Designing a minibinder against a Roadblock/LAMTOR2 domain protein

The target was a Roadblock/LAMTOR2 domain-containing protein from Ammoniphilus oxalaticus, or possibly one domain of it. Its binding site was made mostly of loops, with a few strand residues, and mixed hydrophobic side chains with acidic ones. The structures and binding effects I describe may be plausible, but all were computed rather than measured.

The target sequence: MVLLDEPIASVAVSRSNGSGDMNLNLLASFKDEATKAMFKEAITSAKKGVSKFAQTMPDYDVMIKYKGGLPIHAIHLWLGEKNERSVLVYMTEDQEAFLTTSKATNQLRKVLLEEERN

The starting minibinder, 87 residues long: SIEERFQRKKRPLLEKARRLYAPLKREYEAAMRAVARNYGGEEGERLSQEVLQEMVRGQIPLMRPVMKELRRLYREKEEEEEAEERQ

Two binder helices met the target. Helix 1 lay against target L4 and D5 and the loop from G69 to P71. Helix 2 ran from target D21, M22 and L24, across I72, H73 and A74, and out to V2, passing the acidic loop around E93. Each variant was made from the running best, initially this starting design, and compared with it.

The first change was Y74I, at a helix 2 tyrosine that rested against target V2. Introduce Y74I, and what you got was an improvement in predicted binding. The isoleucine still touched V2, while binder R75 lost its salt bridge to target E96. A compact aliphatic side chain may have suited the valine better, though the contacts did not settle why. Y74I was carried forward.

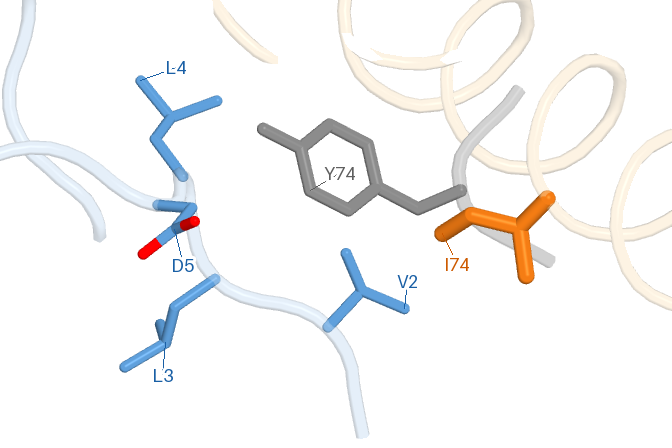
Y74I is shown near target V2, L3, L4 and D5, with the old side chain gray, the new one orange and target residues blue. Only one of the repeated predictions is pictured each time, with dashes for its possible hydrogen bonds; a bond that most other predictions lack is treated as absent in the text.

Next came L14W/I60Q/M67I/R71K. Binder L14 had contacted target L4 and E6, I60 had met target A74 and M91, M67 had met target V2 and H73, and R71 had grazed target Y90 and D94. For the modelled complex, this was a strongly affinity-reducing variant. It could not be placed reliably on the target. A bulky tryptophan and a polar glutamine might each have disturbed hydrophobic packing, but neither was tested alone.

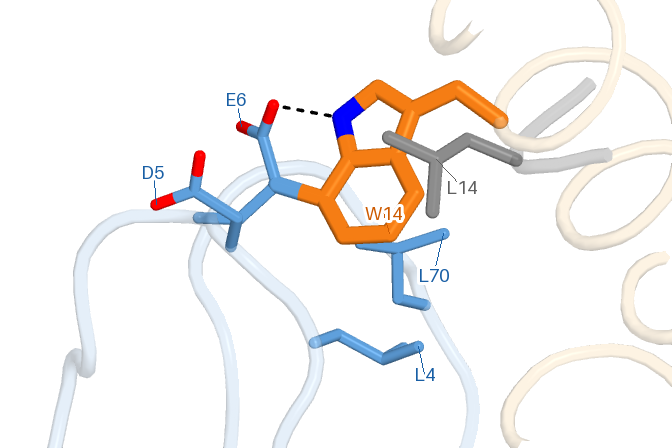
L14W is shown with target L4, D5, E6 and L70.

L14H/A17L/Q53K/R57L changed that same leucine, along with A17, which touched target P71, Q53, which touched target L24, and R57, which paired with target D21. Predicted affinity went down. H14 now met target D5, L17 reached target L4 and P71, and K53 took over the salt bridge to D21, while L57 only brushed target G20 and M91. Perhaps the new contacts did not repay the loss of the original leucine and arginine.

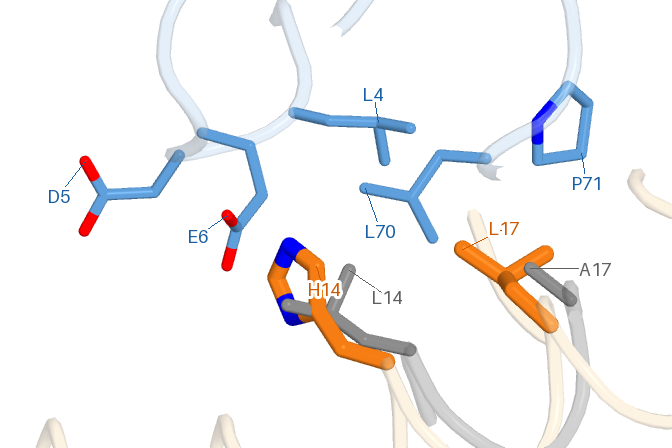
L14H and A17L are shown with target L4, D5, E6, L70 and P71.

R18H/Q59A/L70V/I74M involved side chains that hydrogen-bonded to the target's backbone, R18 at G68 and Q59 at I72. Binder L70 and I74 both lay against target V2. Set against the running best, the variant's predicted binding was far inferior. No trustworthy binding arrangement emerged. Backbone hydrogen bonds demand precise reach, and I suspect the shorter histidine and the alanine could not supply them, although the other changes may have contributed.

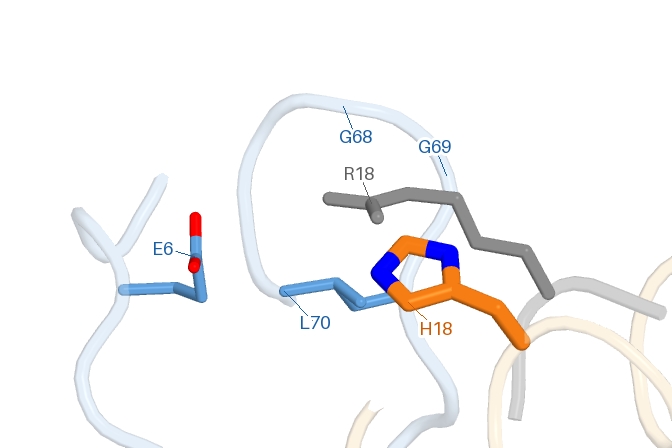
R18H is shown with target E6, G68, G69 and L70.

In K10Y/Q59N/R64K/L70G, the old K10 and R64 had formed salt bridges with target D5 and E93, while binder Q59 and L70 had contacted target I72 and V2. The variant's computed binding underperformed the running best by a wide margin. Its position on the target was again uncertain. Asparagine is a carbon shorter than glutamine and may have fallen short of the I72 backbone, and glycine may have loosened helix 2.

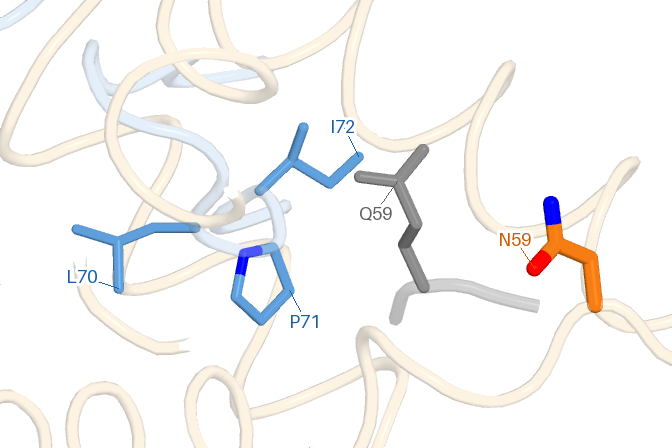
Q59N is shown near target L70, P71 and I72, with the variant laid onto the earlier design's pose.

Y21N replaced a helix 1 tyrosine that lay across target G69, L70 and P71. My read on the prediction: probably a large gain in affinity. The asparagine kept contact with P71 and hydrogen-bonded to the backbone of target G69 and L70, and elsewhere binder V56 picked up target M63. In this version of the binder, a small amide may have fitted the loop's exposed backbone better than a large ring. Y21N joined Y74I in the running best.

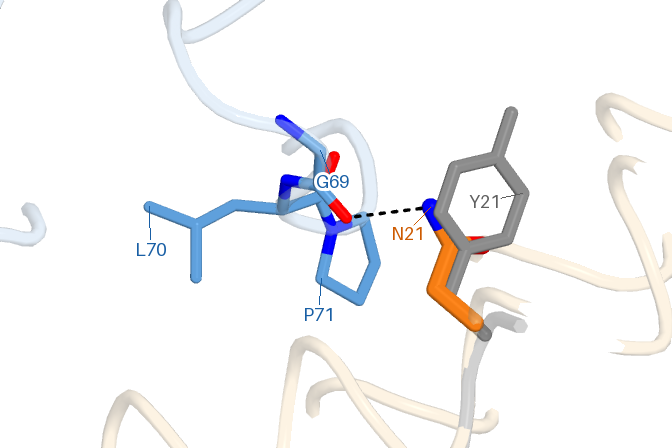
Y21N is shown with target G69, L70 and P71.

N21H/R57Y altered that new asparagine and the arginine paired with target D21. Introduce these together, and what you got was a steep decline in predicted binding. H21 kept the hydrogen bond to target G69 but lost the one to L70. Y57 traded the salt bridge for hydrogen bonds to target D21 and the M22 backbone, and also leaned on M22. From this variant alone, either change could have been responsible.

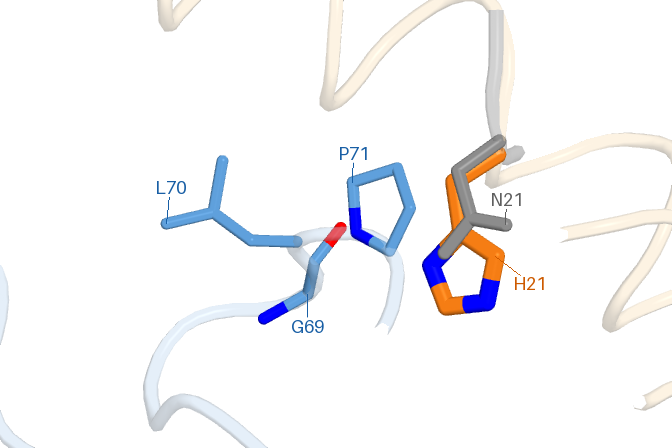
N21H is shown with target G69, L70 and P71.

N21H was then made by itself, replacing the asparagine bonded to the target loop. In the modelled complex, it was a sharply affinity-reducing change. Histidine lay against the loop but again missed the backbone of target L70. Binder Q59 also lost contact with target P71, and R64 lost a salt bridge to target D94. So in this background histidine alone sufficed for a large loss, perhaps because its ring seated differently.

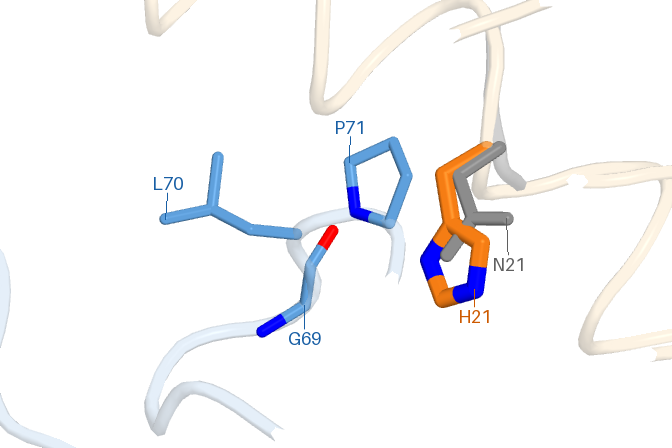
The single N21H change is shown beside target G69, L70 and P71.

A31G/P61A changed a residue in each helix, neither in steady contact with the target. Predicted affinity went up. The new residues made no lasting contact either, but binder I60 gained packing against target I72. Proline disrupts helical hydrogen bonding, so removing one beside I60 may have helped helix 2 settle, although I cannot separate that from A31G. Both changes were kept.

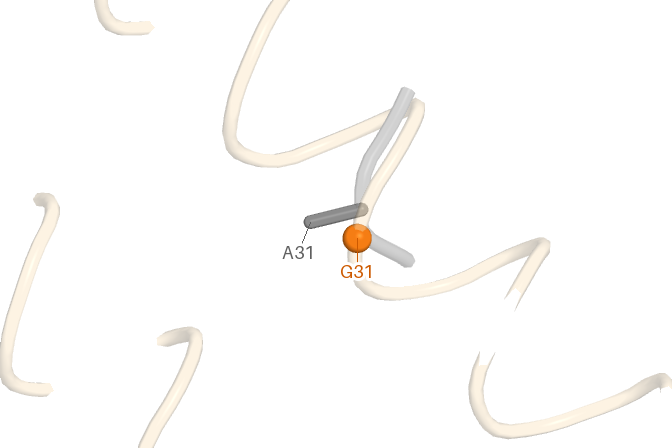
A31G is shown, with no target residue close enough to draw.

R26A trimmed a helix 1 arginine that had no stable partner on the target. Set against the running best, its predicted binding was essentially indistinguishable. The alanine also stayed out of the interface, though binder V56 gained contact with target I72. The arginine apparently contributed little, and the change was not kept.

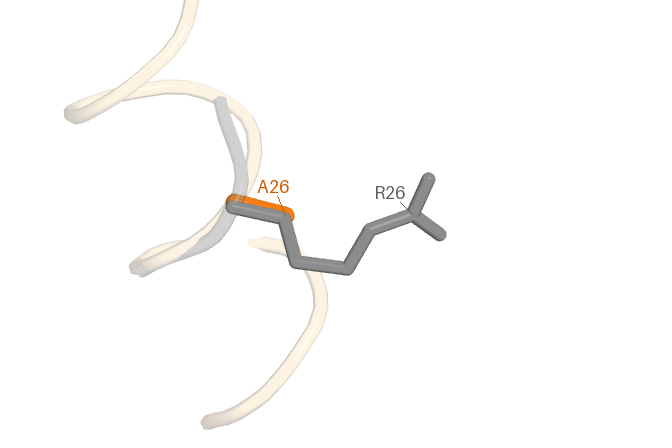
R26A is shown, with no target residue within drawing range.

L14R/A17Y returned to the contact face of helix 1, where L14 touched target L4, E6 and L70, and A17 touched target P71. Its modelled binding underperformed the running best. R14 formed a salt bridge with E6 but let go of L4, Y17 stayed on P71, and binder R64 lost its packing against target T92. As with the earlier histidine at position 14, losing L4 may have mattered, but both variants also enlarged residue 17.

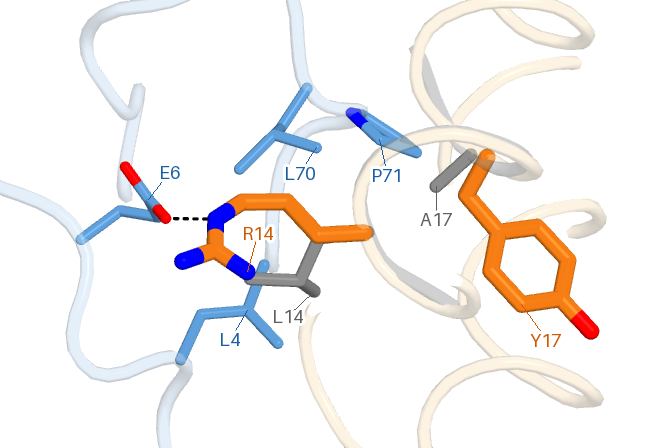
L14R and A17Y are shown with target L4, E6, L70 and P71.

In N21H/K25M/G44A/P65V, N21 had been bonded to the target loop's backbone, K25 had skimmed target G69, and G44 and P65 in helix 2 had made no steady contact. My read on this prediction: probably a gain in affinity. Here H21 hydrogen-bonded to the backbone of both G69 and L70 of the target, while the other new residues stayed off the interface. Binder M63 gained target I72, and binder L70 lost target V2. Replacing glycine and proline may have steadied helix 2 and changed how the binder sat, accommodating or outweighing a histidine that had been costly alone. All four changes were carried forward.

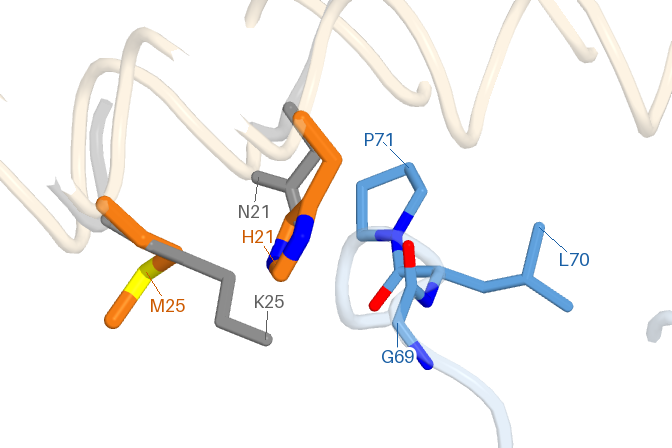
N21H and K25M are shown with target G69, L70 and P71.

M55Y replaced a helix 2 methionine with no persistent target contact. Introduce M55Y, and what you got was no real shift in predicted binding. The tyrosine found no partner either. Binder K10 lost its salt bridge to target D5, which suggested that this pairing was dispensable. The running best stayed as it was.

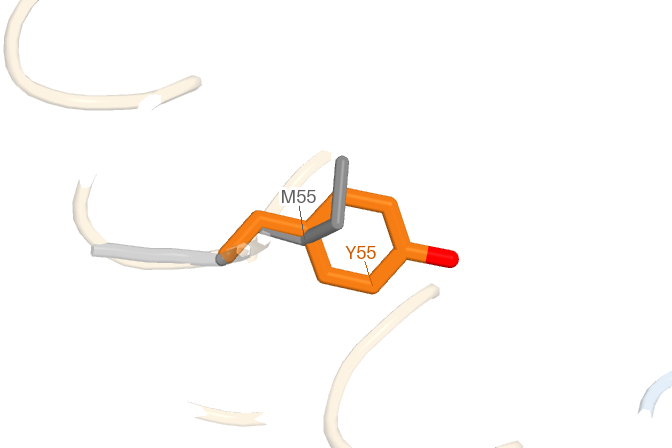
M55Y is shown, with no target residue near enough to include.

H21Y restored the original tyrosine where histidine had been touching and hydrogen-bonding to the target loop. For the modelled complex, this was an affinity-neutral change, and H21 stayed. Tyrosine covered target G69, L70 and P71 without the backbone hydrogen bonds. Those bonds therefore could not explain everything at position 21, where a side chain's worth seemed to depend on the rest of the binder.

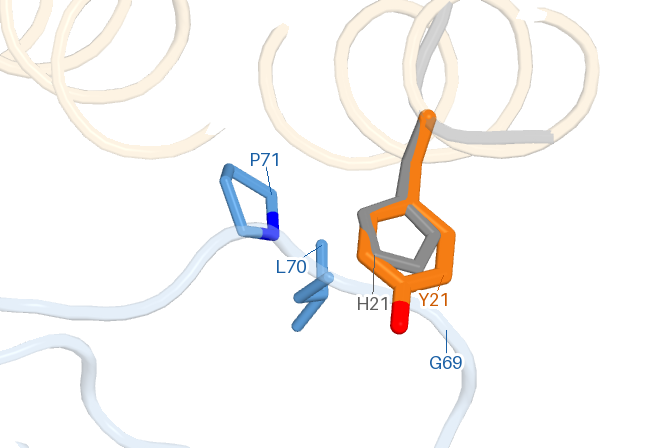
H21Y is shown with target G69, L70 and P71.

R64H changed a helix 2 arginine that leaned on target T92 and paired with E93. Predicted affinity stayed about the same. Histidine kept the T92 contact without the salt bridge, which may have been worth little, as is common for charge pairs exposed to water. R64 was retained.

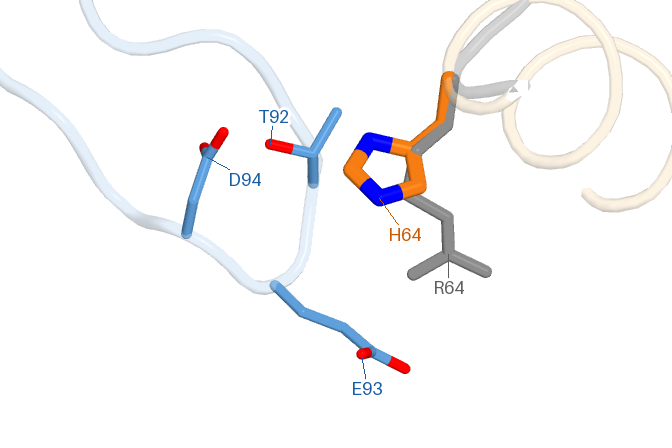
R64H is shown with target T92, E93 and D94.

V56T altered a helix 2 valine nestled against target M22 and L24. Set against the running best, its computed binding was much the same. Threonine held the same contacts, probably because it shares valine's branched shape despite its hydroxyl. The valine stayed.

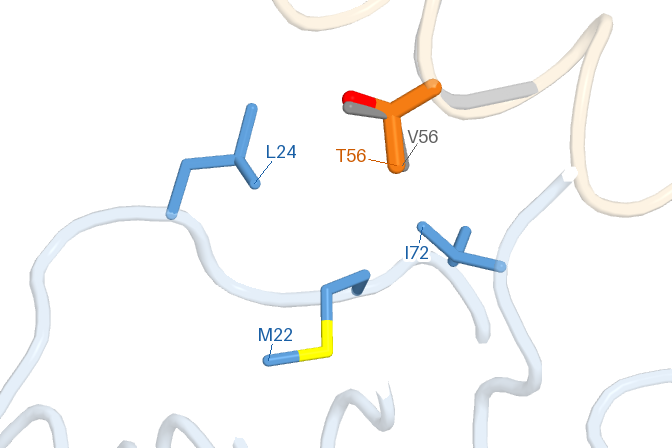
V56T is shown with target M22, L24 and I72.

E27I replaced a helix 1 glutamate that lacked any steady target contact. The variant's predicted binding paralleled the running best, and it was not adopted. Isoleucine did not engage the target, so its hydrophobicity presumably had little to offer. Binder L52 lost contact with target L24 at no evident cost.

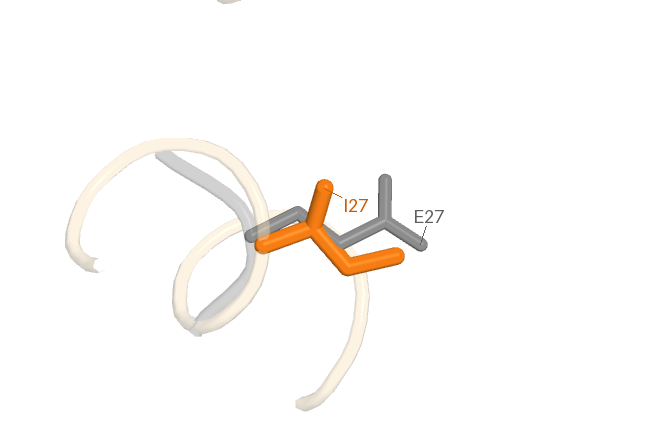
E27I is shown, with no target residue close enough to appear.

R57V/M63L changed the arginine paired with target D21 and a methionine that reached among target L4, Y66, P71, I72 and H73. My read on the prediction: probably a large loss in affinity. V57 had no stable contact, and L63 no longer reached Y66 or I72. Binder L14 also lost target L4, and Q53 lost its hydrogen bond to the target M22 backbone. The missing charge, the shorter branched leucine, or both could have been the cause.

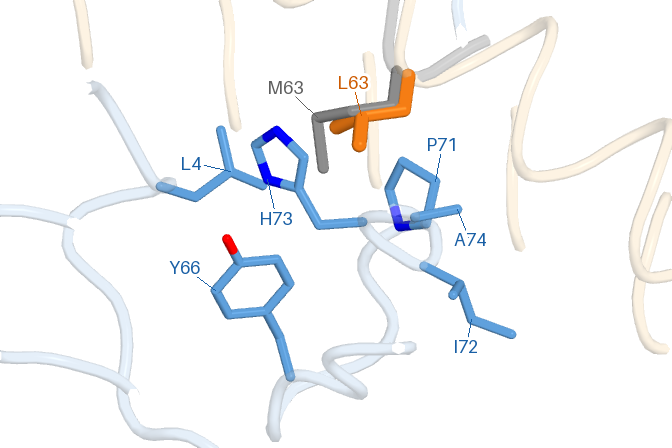
M63L is shown with target L4, Y66, P71, I72, H73 and A74.

The best design overall was the one produced by N21H/K25M/G44A/P65V. Relative to the start it carried Y21H/K25M/A31G/G44A/P61A/P65V/Y74I. Its predicted binding was far better, and its interface was modelled with confidence.

Its sequence: SIEERFQRKKRPLLEKARRLHAPLMREYEAGMRAVARNYGGEEAERLSQEVLQEMVRGQIALMRVVMKELRRLIREKEEEEEAEERQ

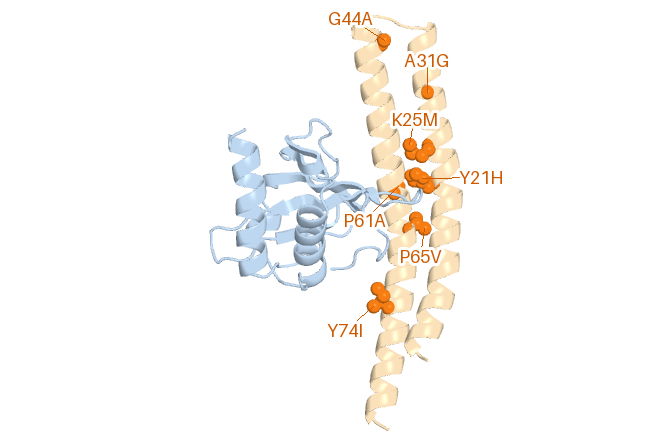
The whole final complex is shown with the target pale blue, the binder pale orange and the side chains that differ from the start as orange spheres.

So what did this target want? The predictions favored hydrophobic side chains along the binder's contact face: L14 against target L4, I60 against A74 and M91, a long, flexible M63 reaching Y66 and P71 through H73, and M67 and I74 against V2. Around them, they favored long polar residues, with binder R18 and Q59 bonding to the target backbone and R57 pairing with target D21. Of these, only position 74 was tested alone, so the rest remained inferences from combined changes.

At binder position 21, facing the target's G69 to P71 loop, the predictions strongly favored asparagine in an earlier background, while histidine and tyrosine did equally well in the final one. Position 56 accepted either valine or threonine, and position 64 did not need its salt bridge. Both variants that removed a proline from helix 2 improved, alongside other changes. The predictions argued against combinations that replaced L14 with a bulky or polar residue, shortened Q59 or removed the charge at 57, and against assuming that a change would behave alike in every background.